A tryptophan on one of the target's helices sits in the thick of this binding site, touched by the nanobody's framework and by all of its CDR loops. The target is a bacterial winged helix-turn-helix domain-containing protein, and the sequence here may be just one domain of it.

Target sequence: MTENDKDKETGKAAMKELRAQRKDLIAKASLTMKTQKKNIKTIKEFLKDKPAIVPDIAKGIDMPKDQTLWYIATMKKYGQIVEGQKEGAFFNYSLILNETENNEEKAEV

Starting nanobody (VHH): QWQLVESGGGLVQAGGSLRLSCTASGFTFSESYMAWYRQTAGNEREWVAFITSGGNTGYAKSVKGRFTISRDNAKNTVYLQMNSLKPEDTAVYYCATLLYSEEYGDIEFYWGQGTPVTVSS

Modelled complex:
């Protein structure tokens, strides 16, 4: 009977290690998802008071320009920002009005 | 539900080429915007490239001119053609997308398990 206590302890140690590994993987995945949402929030905060072109957004939030384009393209696709007037070779982007205004526009027709 | 599966990674000599594939399921791939990320040892994950549903692309400065992102909507697959590979390109490569979630009312991030790439000098 006491001989099995060593086997149980070895099994418990192995399971503890597996749980620790799974916990770490979950934490890293959760952190990465949080970082992506934070990046979008940071862009929204930058655009809160005024429109901006991508180079100015990228500089203002300390993010590479092409990476900023990735977020801008996605935000435009899902209706969170809109293209405005060109400033040189770049469009100004501004935060879009919520879906309530879009629905009001449809209802007026 | 959402699933992204990367493949095509491996060991290659500097100056060589690899083509990564990512097959998607569980969402409307033809309307999605897709990206590649990579992660070096030490948990640095960096954006590499994106492609819109309309075929517009963008690249990280470190890979521009060497890497090409493309898609095949009939196969629900996005590709990363990597040419003129350097040891600095050694990383685990992840296929990713940002999709609007009605459940959360916002844009959510999804990615696959990754495919390792090792470039030897």
């Amino acid at each position: 009977m006491t001989e099995n206590d060593k086997d149980k302890e070895t099994g418990k140690a192995a399971m503890k290690e597996l749980r620790a590994q799974r916990k770490d993987l979950i934490a890293k995945a959760s952190l990465t998802m949080k970082t992506q949402k934070k990046n979008i929030k940071t862009i929204k905060e930058f655009l809160k008071d005024k429109p901006a072109i991508v180079p100015d957004i990228a500089k203002g939030i300390d993010m590479p320009k092409d990476q900023t384009l990735w977020y801008i393209a996605t935000m435009k696709k899902y209706g969170q920002i809109v293209e405005g007037q060109k400033e040189g070779a770049f469009f100004n982007y501004s935060l879009i009005l919520n879906e309530t205004e879009n629905n009001e526009e449809k209802a007026e027709v | 539900q959402w699933q992204l599966v990367e493949s095509g990674g491996g060991l290659v000599q500097a100056g060589g080429s690899l083509r990564l594939s990512c097959t998607a399921s569980g969402f409307t791939f033809s309307e999605s915007y897709m990206a590649w990320y990579r992660q070096t040892a030490g948990n640095e994950r960096e954006w590499v490239a994106f492609i819109t549903s309309g075929g517009n692309t963008g690249y990280a400065k470190s890979v521009k001119g060497r890497f090409t992102i493309s898609r095949d909507n009939a196969k629900n697959t996005v590709y990363l053609q990597m040419n003129s590979l350097k040891p600095e390109d050694t990383a685990v490569y992840y296929c990713a997308t940002l999709l609007y979630s009605e459940e959360y009312g916002d844009i959510e991030f999804y990615w696959g398990q990754g495919t390792p790439v090792t470039v030897s000098s």

Nothing has been tested at the bench: the structures and all effects on binding are a model's predictions. Residues are numbered sequentially along each chain, rather than by an antibody scheme.

That tryptophan is the target's W70. The binder's A35, F50 and L98 rest against it, and its Y37 forms a hydrogen bond with it. Nearby, the target's Y71, T74, M75 and Y78 offer a surface for CDR3, while its D66 and K37 form salt bridges with the binder's K64 and E108. Each variant below carries one mutation in the binder and is compared with the parent sequence, meaning the best design up to that point.

Y100I, in CDR3, is expected to reduce affinity. The parent's tyrosine lies against the target's Y78, whereas the isoleucine variant cannot be placed on the target with confidence. A branched aliphatic side chain may be a poor substitute for a flat ring beside another aromatic residue.

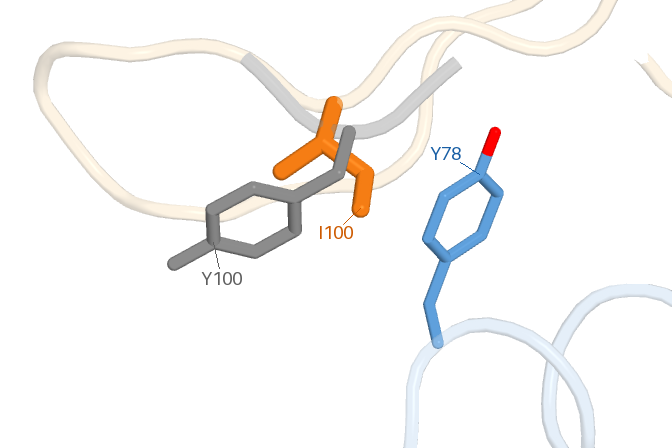
Y100I overlaid on the parent's pose beside target Y78, with the old side chain in gray, the new one in orange and the target in blue. The close-ups each come from a single predicted structure, whose polar contacts are dashed; some don't hold up in repeat predictions, and the text doesn't count them.

F109P, further along CDR3, is computed to be unfavorable. F109 leans on the target's Q36, and with proline there the model finds no reliable binding arrangement. Proline removes the ring, restricts the backbone and lacks an amide hydrogen, so either packing or loop shape could be at fault.

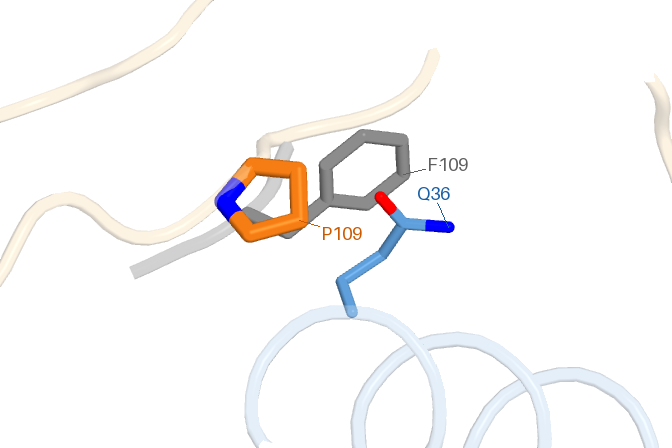
F109P superimposed on the parent's pose, with target Q36.

In CDR2, F50Y is expected to give a weaker binder. The phenylalanine sits against the target's L69 and W70, and adding a hydroxyl leaves the complex uncertain. Plausibly this hydrophobic spot has neither room nor a hydrogen-bonding partner for the extra oxygen.

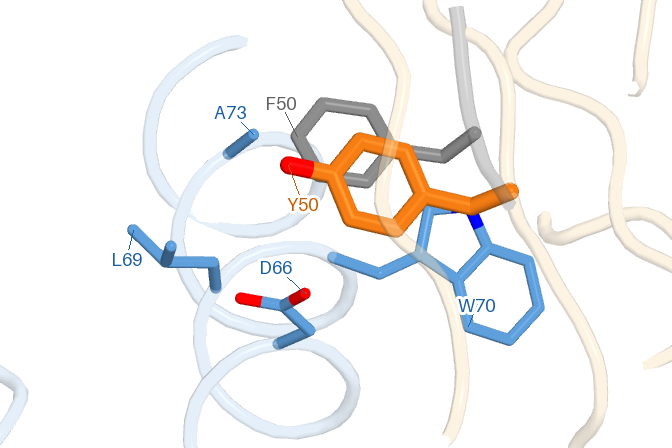
F50Y among target residues D66, L69, W70 and A73.

The CDR1 mutation Y33V is expected to lower affinity. Y33 stretches across the target's A73, T74 and K77, while the valine variant has no well-defined position. Valine is probably too short to cover that length of helix.

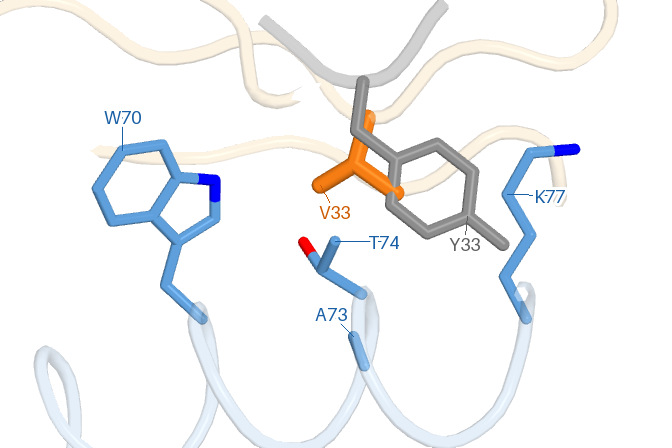
Y33V with target W70, A73, T74 and K77.

Trimming CDR3 with I107V is computed to be unfavorable. I107 nestles among the target's I40, T74, M75, Y78 and Q80. Valine is only one carbon smaller, yet the model no longer settles on a complex, which suggests that the fit depends on isoleucine's size and shape.

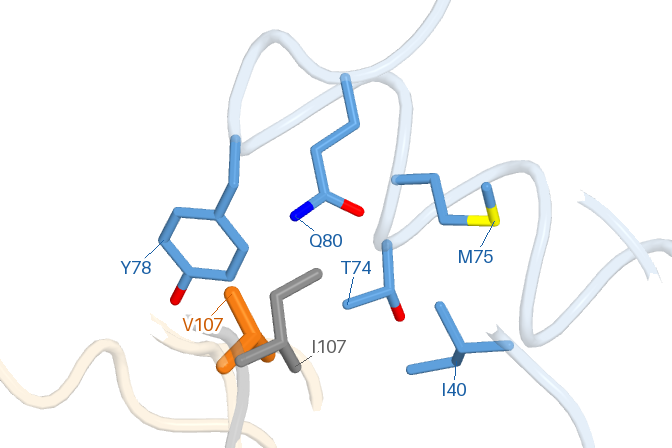
I107V laid onto the parent's pose, with target I40, T74, M75, Y78 and Q80.

A35V, in CDR1, is expected to leave affinity about the same. Valine touches the target's W70, as alanine does. Elsewhere, the binder's Y37 loses its hydrogen bond to target Q36, and the binder's F109 replaces its W111 against target T32. The extra bulk seems to be absorbed without net benefit, so the parent sequence keeps alanine.

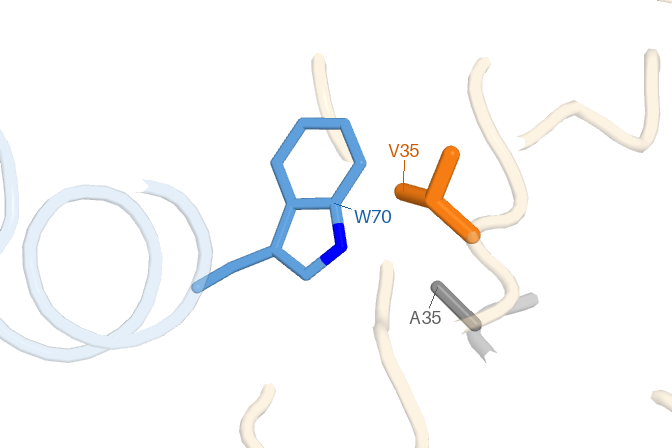
A35V next to target W70.

The F109Y variant is expected to be a weaker binder. It retains an aromatic ring where the parent meets the target's Q36, but its placement is unreliable. The hydroxyl is the only chemical difference, so crowding or the cost of burying a polar group may be responsible.

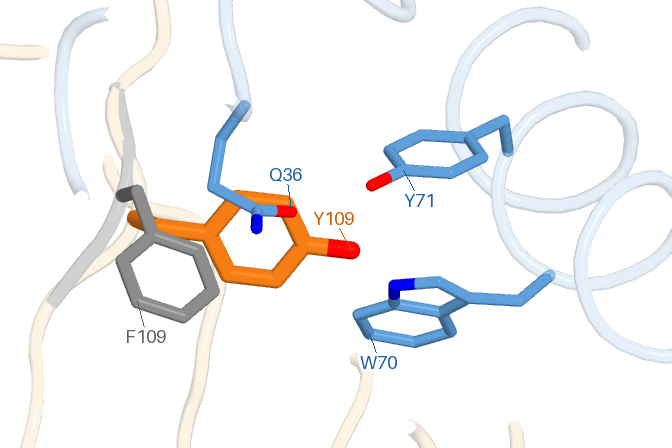
F109Y overlaid on the parent's pose, with target Q36, W70 and Y71.

Y100R is computed to be unfavorable. The tyrosine that meets the target's Y78 gives way to a flexible, positively charged side chain, and no trustworthy complex emerges. Taken with Y100I, this hints that Y78 prefers an aromatic neighbor.

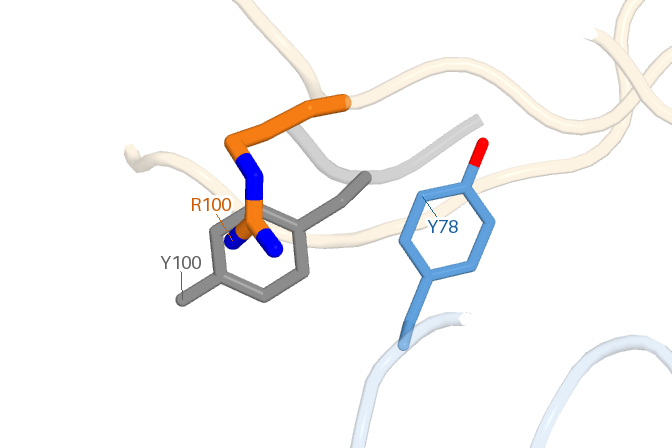
Y100R set onto the parent's pose beside target Y78.

A35G is computed to be roughly neutral. Glycine only grazes the target's W70, which alanine's methyl group rests against, but the binder shifts and its Y33 picks up contact with that tryptophan. The new contact may offset the diminished one. Position 35 appears tolerant of small residues, and the parent sequence stays as it is.

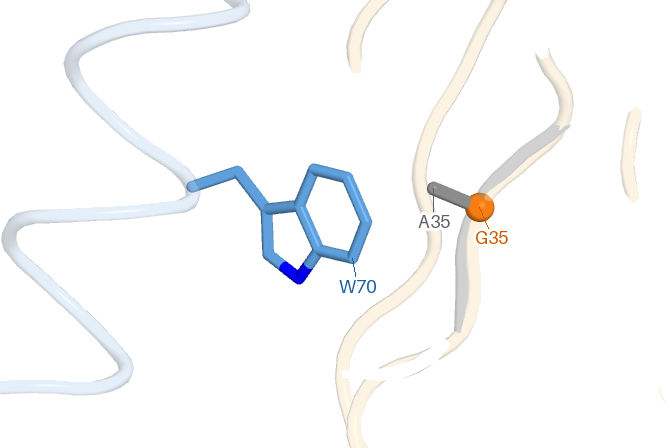
A35G near target W70, with the parent binder laid onto the variant's pose.

S32A, also in CDR1, is expected to enhance affinity. Neither serine nor alanine makes lasting contact with the target here, so direct contacts do not explain the gain. The binder's neighboring Y33 does now reach target W70, and removing the hydroxyl may let the loop sit a little differently. S32A is carried forward into the parent sequence.

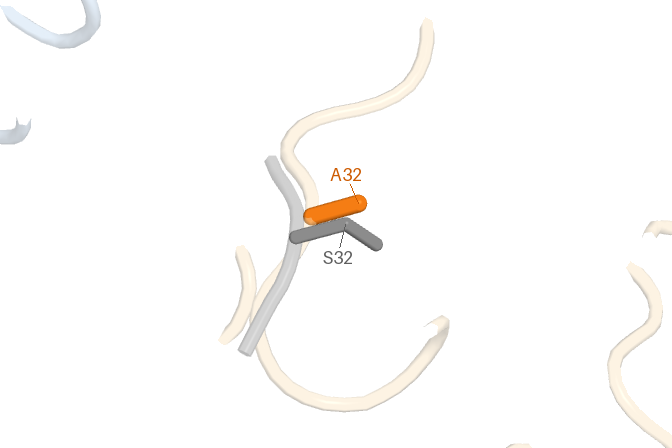
S32A in the binder, with no target residue close enough to draw.

On this new parent, I107Y is expected to reduce affinity sharply. Isoleucine fits the patch lined by the target's I40, T74, M75, Y78 and Q80, whereas tyrosine leaves the binding mode unresolved. Its long, rigid ring probably overfills the space. With valine also losing ground, the site seems to select for a particular size.

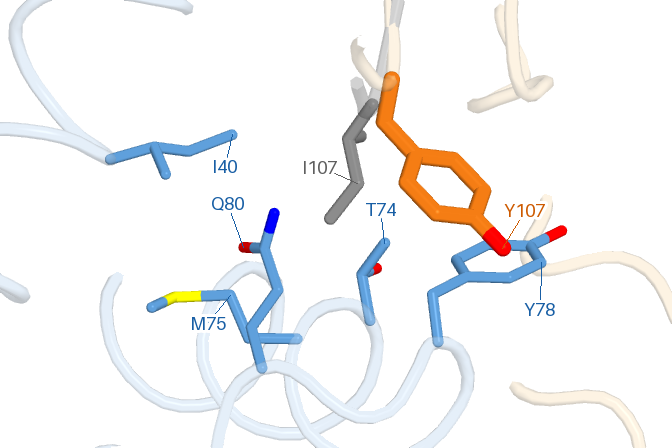
I107Y superimposed on the parent's pose, with target I40, T74, M75, Y78 and Q80.

L98R, near the start of CDR3, is computed to be strongly unfavorable. Leucine lies against the target's W70, Y71 and T74, and the arginine variant yields no dependable structure of the complex. A long, charged side chain would likely struggle to find either space or water in this largely aromatic setting.

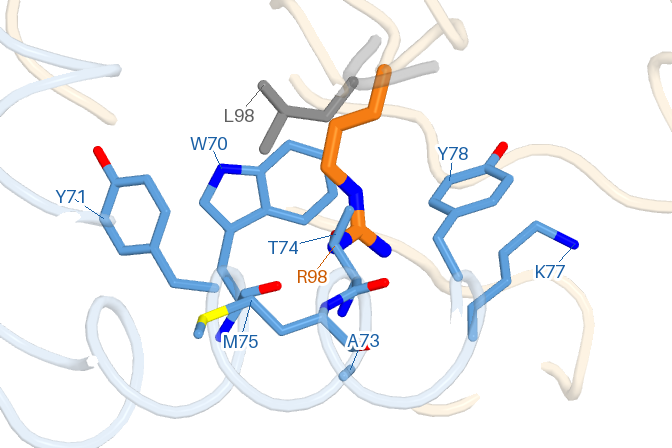
L98R laid onto the parent's pose, with target residues including W70, Y71, T74 and Y78.

Shortening an acidic CDR3 residue with E108D is expected to give a weaker binder. Glutamate forms a salt bridge with the target's K37, which aspartate scarcely reaches. The binder's Y37 also loses its hydrogen bond to target W70. New contacts from binder F50 to target D66 and from binder Y104 to target K37 apparently do not compensate. The charge is unchanged, so reach seems to be what matters.

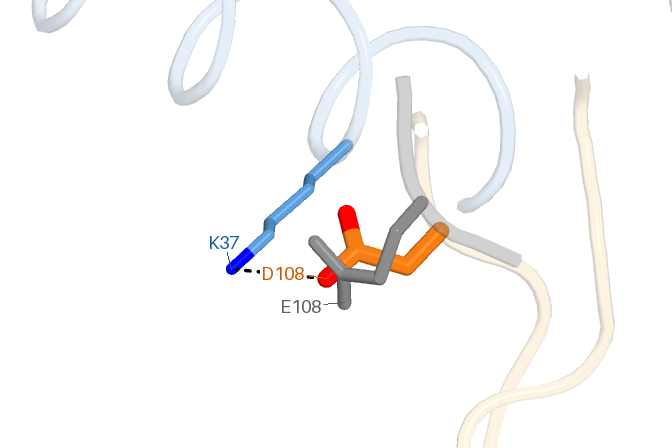
E108D beside target K37.

The L98H variant is expected to be a much weaker binder. With histidine replacing the leucine that meets the target's W70, Y71 and T74, the model cannot say with confidence how the proteins meet. Histidine is often uncharged, so the problem it shares with arginine may be polarity or awkward bulk, rather than charge alone.

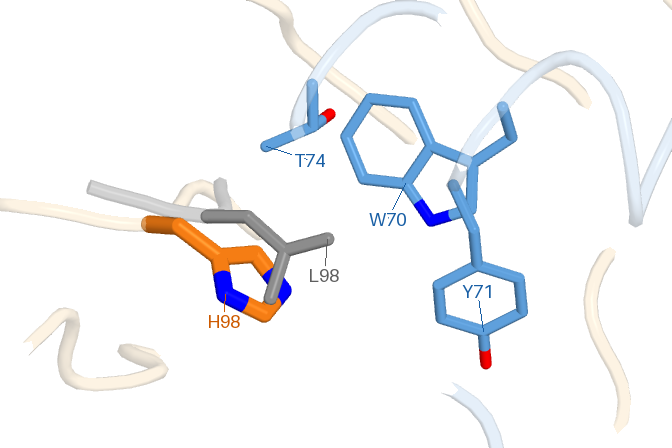
L98H overlaid on the parent's pose, with target W70, Y71 and T74.

F109Q is expected to reduce affinity. Glutamine could in principle form a hydrogen bond with the target's Q36, where phenylalanine rests, but no convincing arrangement appears. Alongside the proline and tyrosine variants, this points to a preference for a large, wholly nonpolar side chain.

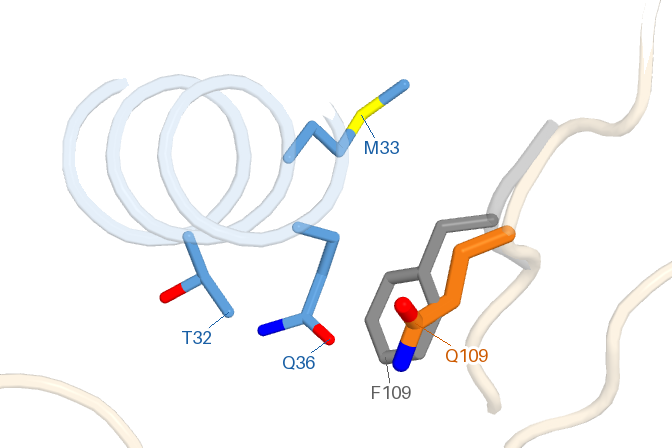
F109Q set onto the parent's pose, with target T32, M33 and Q36.

Back in CDR2, F50V is computed to be highly unfavorable. It removes the ring that covers the target's L69 and W70, and the binder's position becomes doubtful. Valine is hydrophobic but short, and tyrosine is long enough but has a polar tip, so this spot likely needs both the reach and the nonpolar surface of phenylalanine.

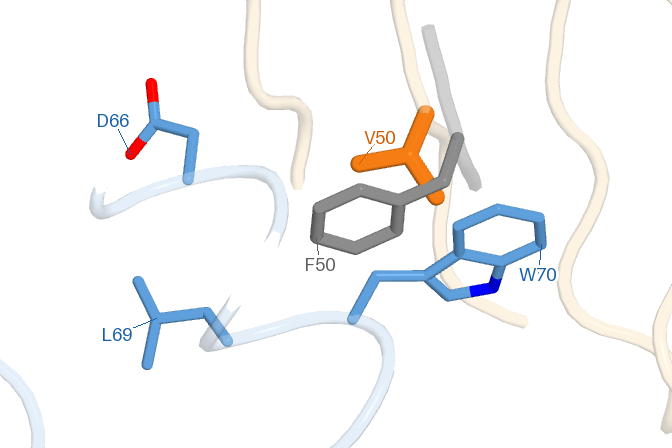
F50V with target D66, L69 and W70.

L98A is expected to enhance affinity greatly. Leucine's contacts with the target's W70, Y71 and T74 give way to a hydrogen bond between the backbone of A98 and target Y78. Other binder residues gain contacts too: R45 with target T32, W47 with target W70, and F109 with target I40. One reading is that leucine acts as a wedge, and a smaller residue lets the surrounding surfaces close together. That would also fit the poor showing of the bulky arginine and histidine. L98A joins the parent sequence.

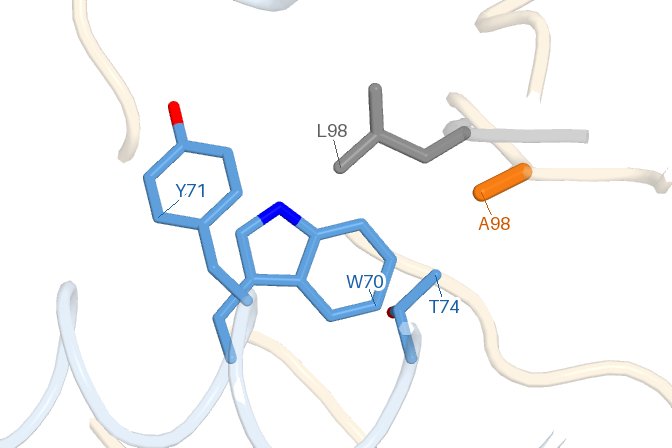
L98A with target W70, Y71 and T74.

The best design overall combines S32A and L98A. It is expected to be a much stronger binder than the starting nanobody, and its interface is predicted with confidence.

Final nanobody: QWQLVESGGGLVQAGGSLRLSCTASGFTFSEAYMAWYRQTAGNEREWVAFITSGGNTGYAKSVKGRFTISRDNAKNTVYLQMNSLKPEDTAVYYCATALYSEEYGDIEFYWGQGTPVTVSS

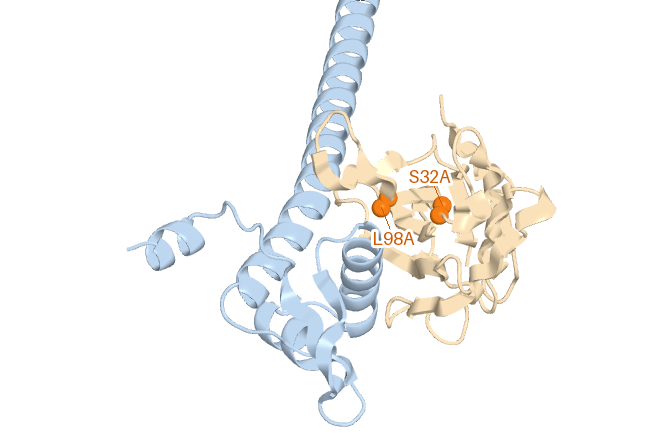
The final complex, with the target in pale blue, the binder in pale orange and the side chains of A32 and A98 as orange spheres.

For this target, the predictions favor a binder that surrounds W70 with aromatic side chains. In the final design these are Y33, Y37, W47, F50 and F109. Phenylalanine is preferred at binder positions 50 and 109, where even an added hydroxyl is computed to be unfavorable. Tyrosine outranks the alternatives tried at 33, along the target helix, and at 100, against target Y78. Position 107 favors isoleucine over a smaller or larger residue, and 108 favors glutamate, long enough to reach target K37. The modelled interface also includes polar links from binder E31 to target K77, from Y59 and K64 to target D66, and from D106 to target Q80, though no variant probes their importance.

Elsewhere, the predictions favor small residues: alanine at binder position 98 above all, and alanine over serine at 32, while 35 accepts glycine, alanine or valine about equally. They argue against bulky or polar side chains at 98, stripping away the rings that face the target, resizing I107 and shortening E108.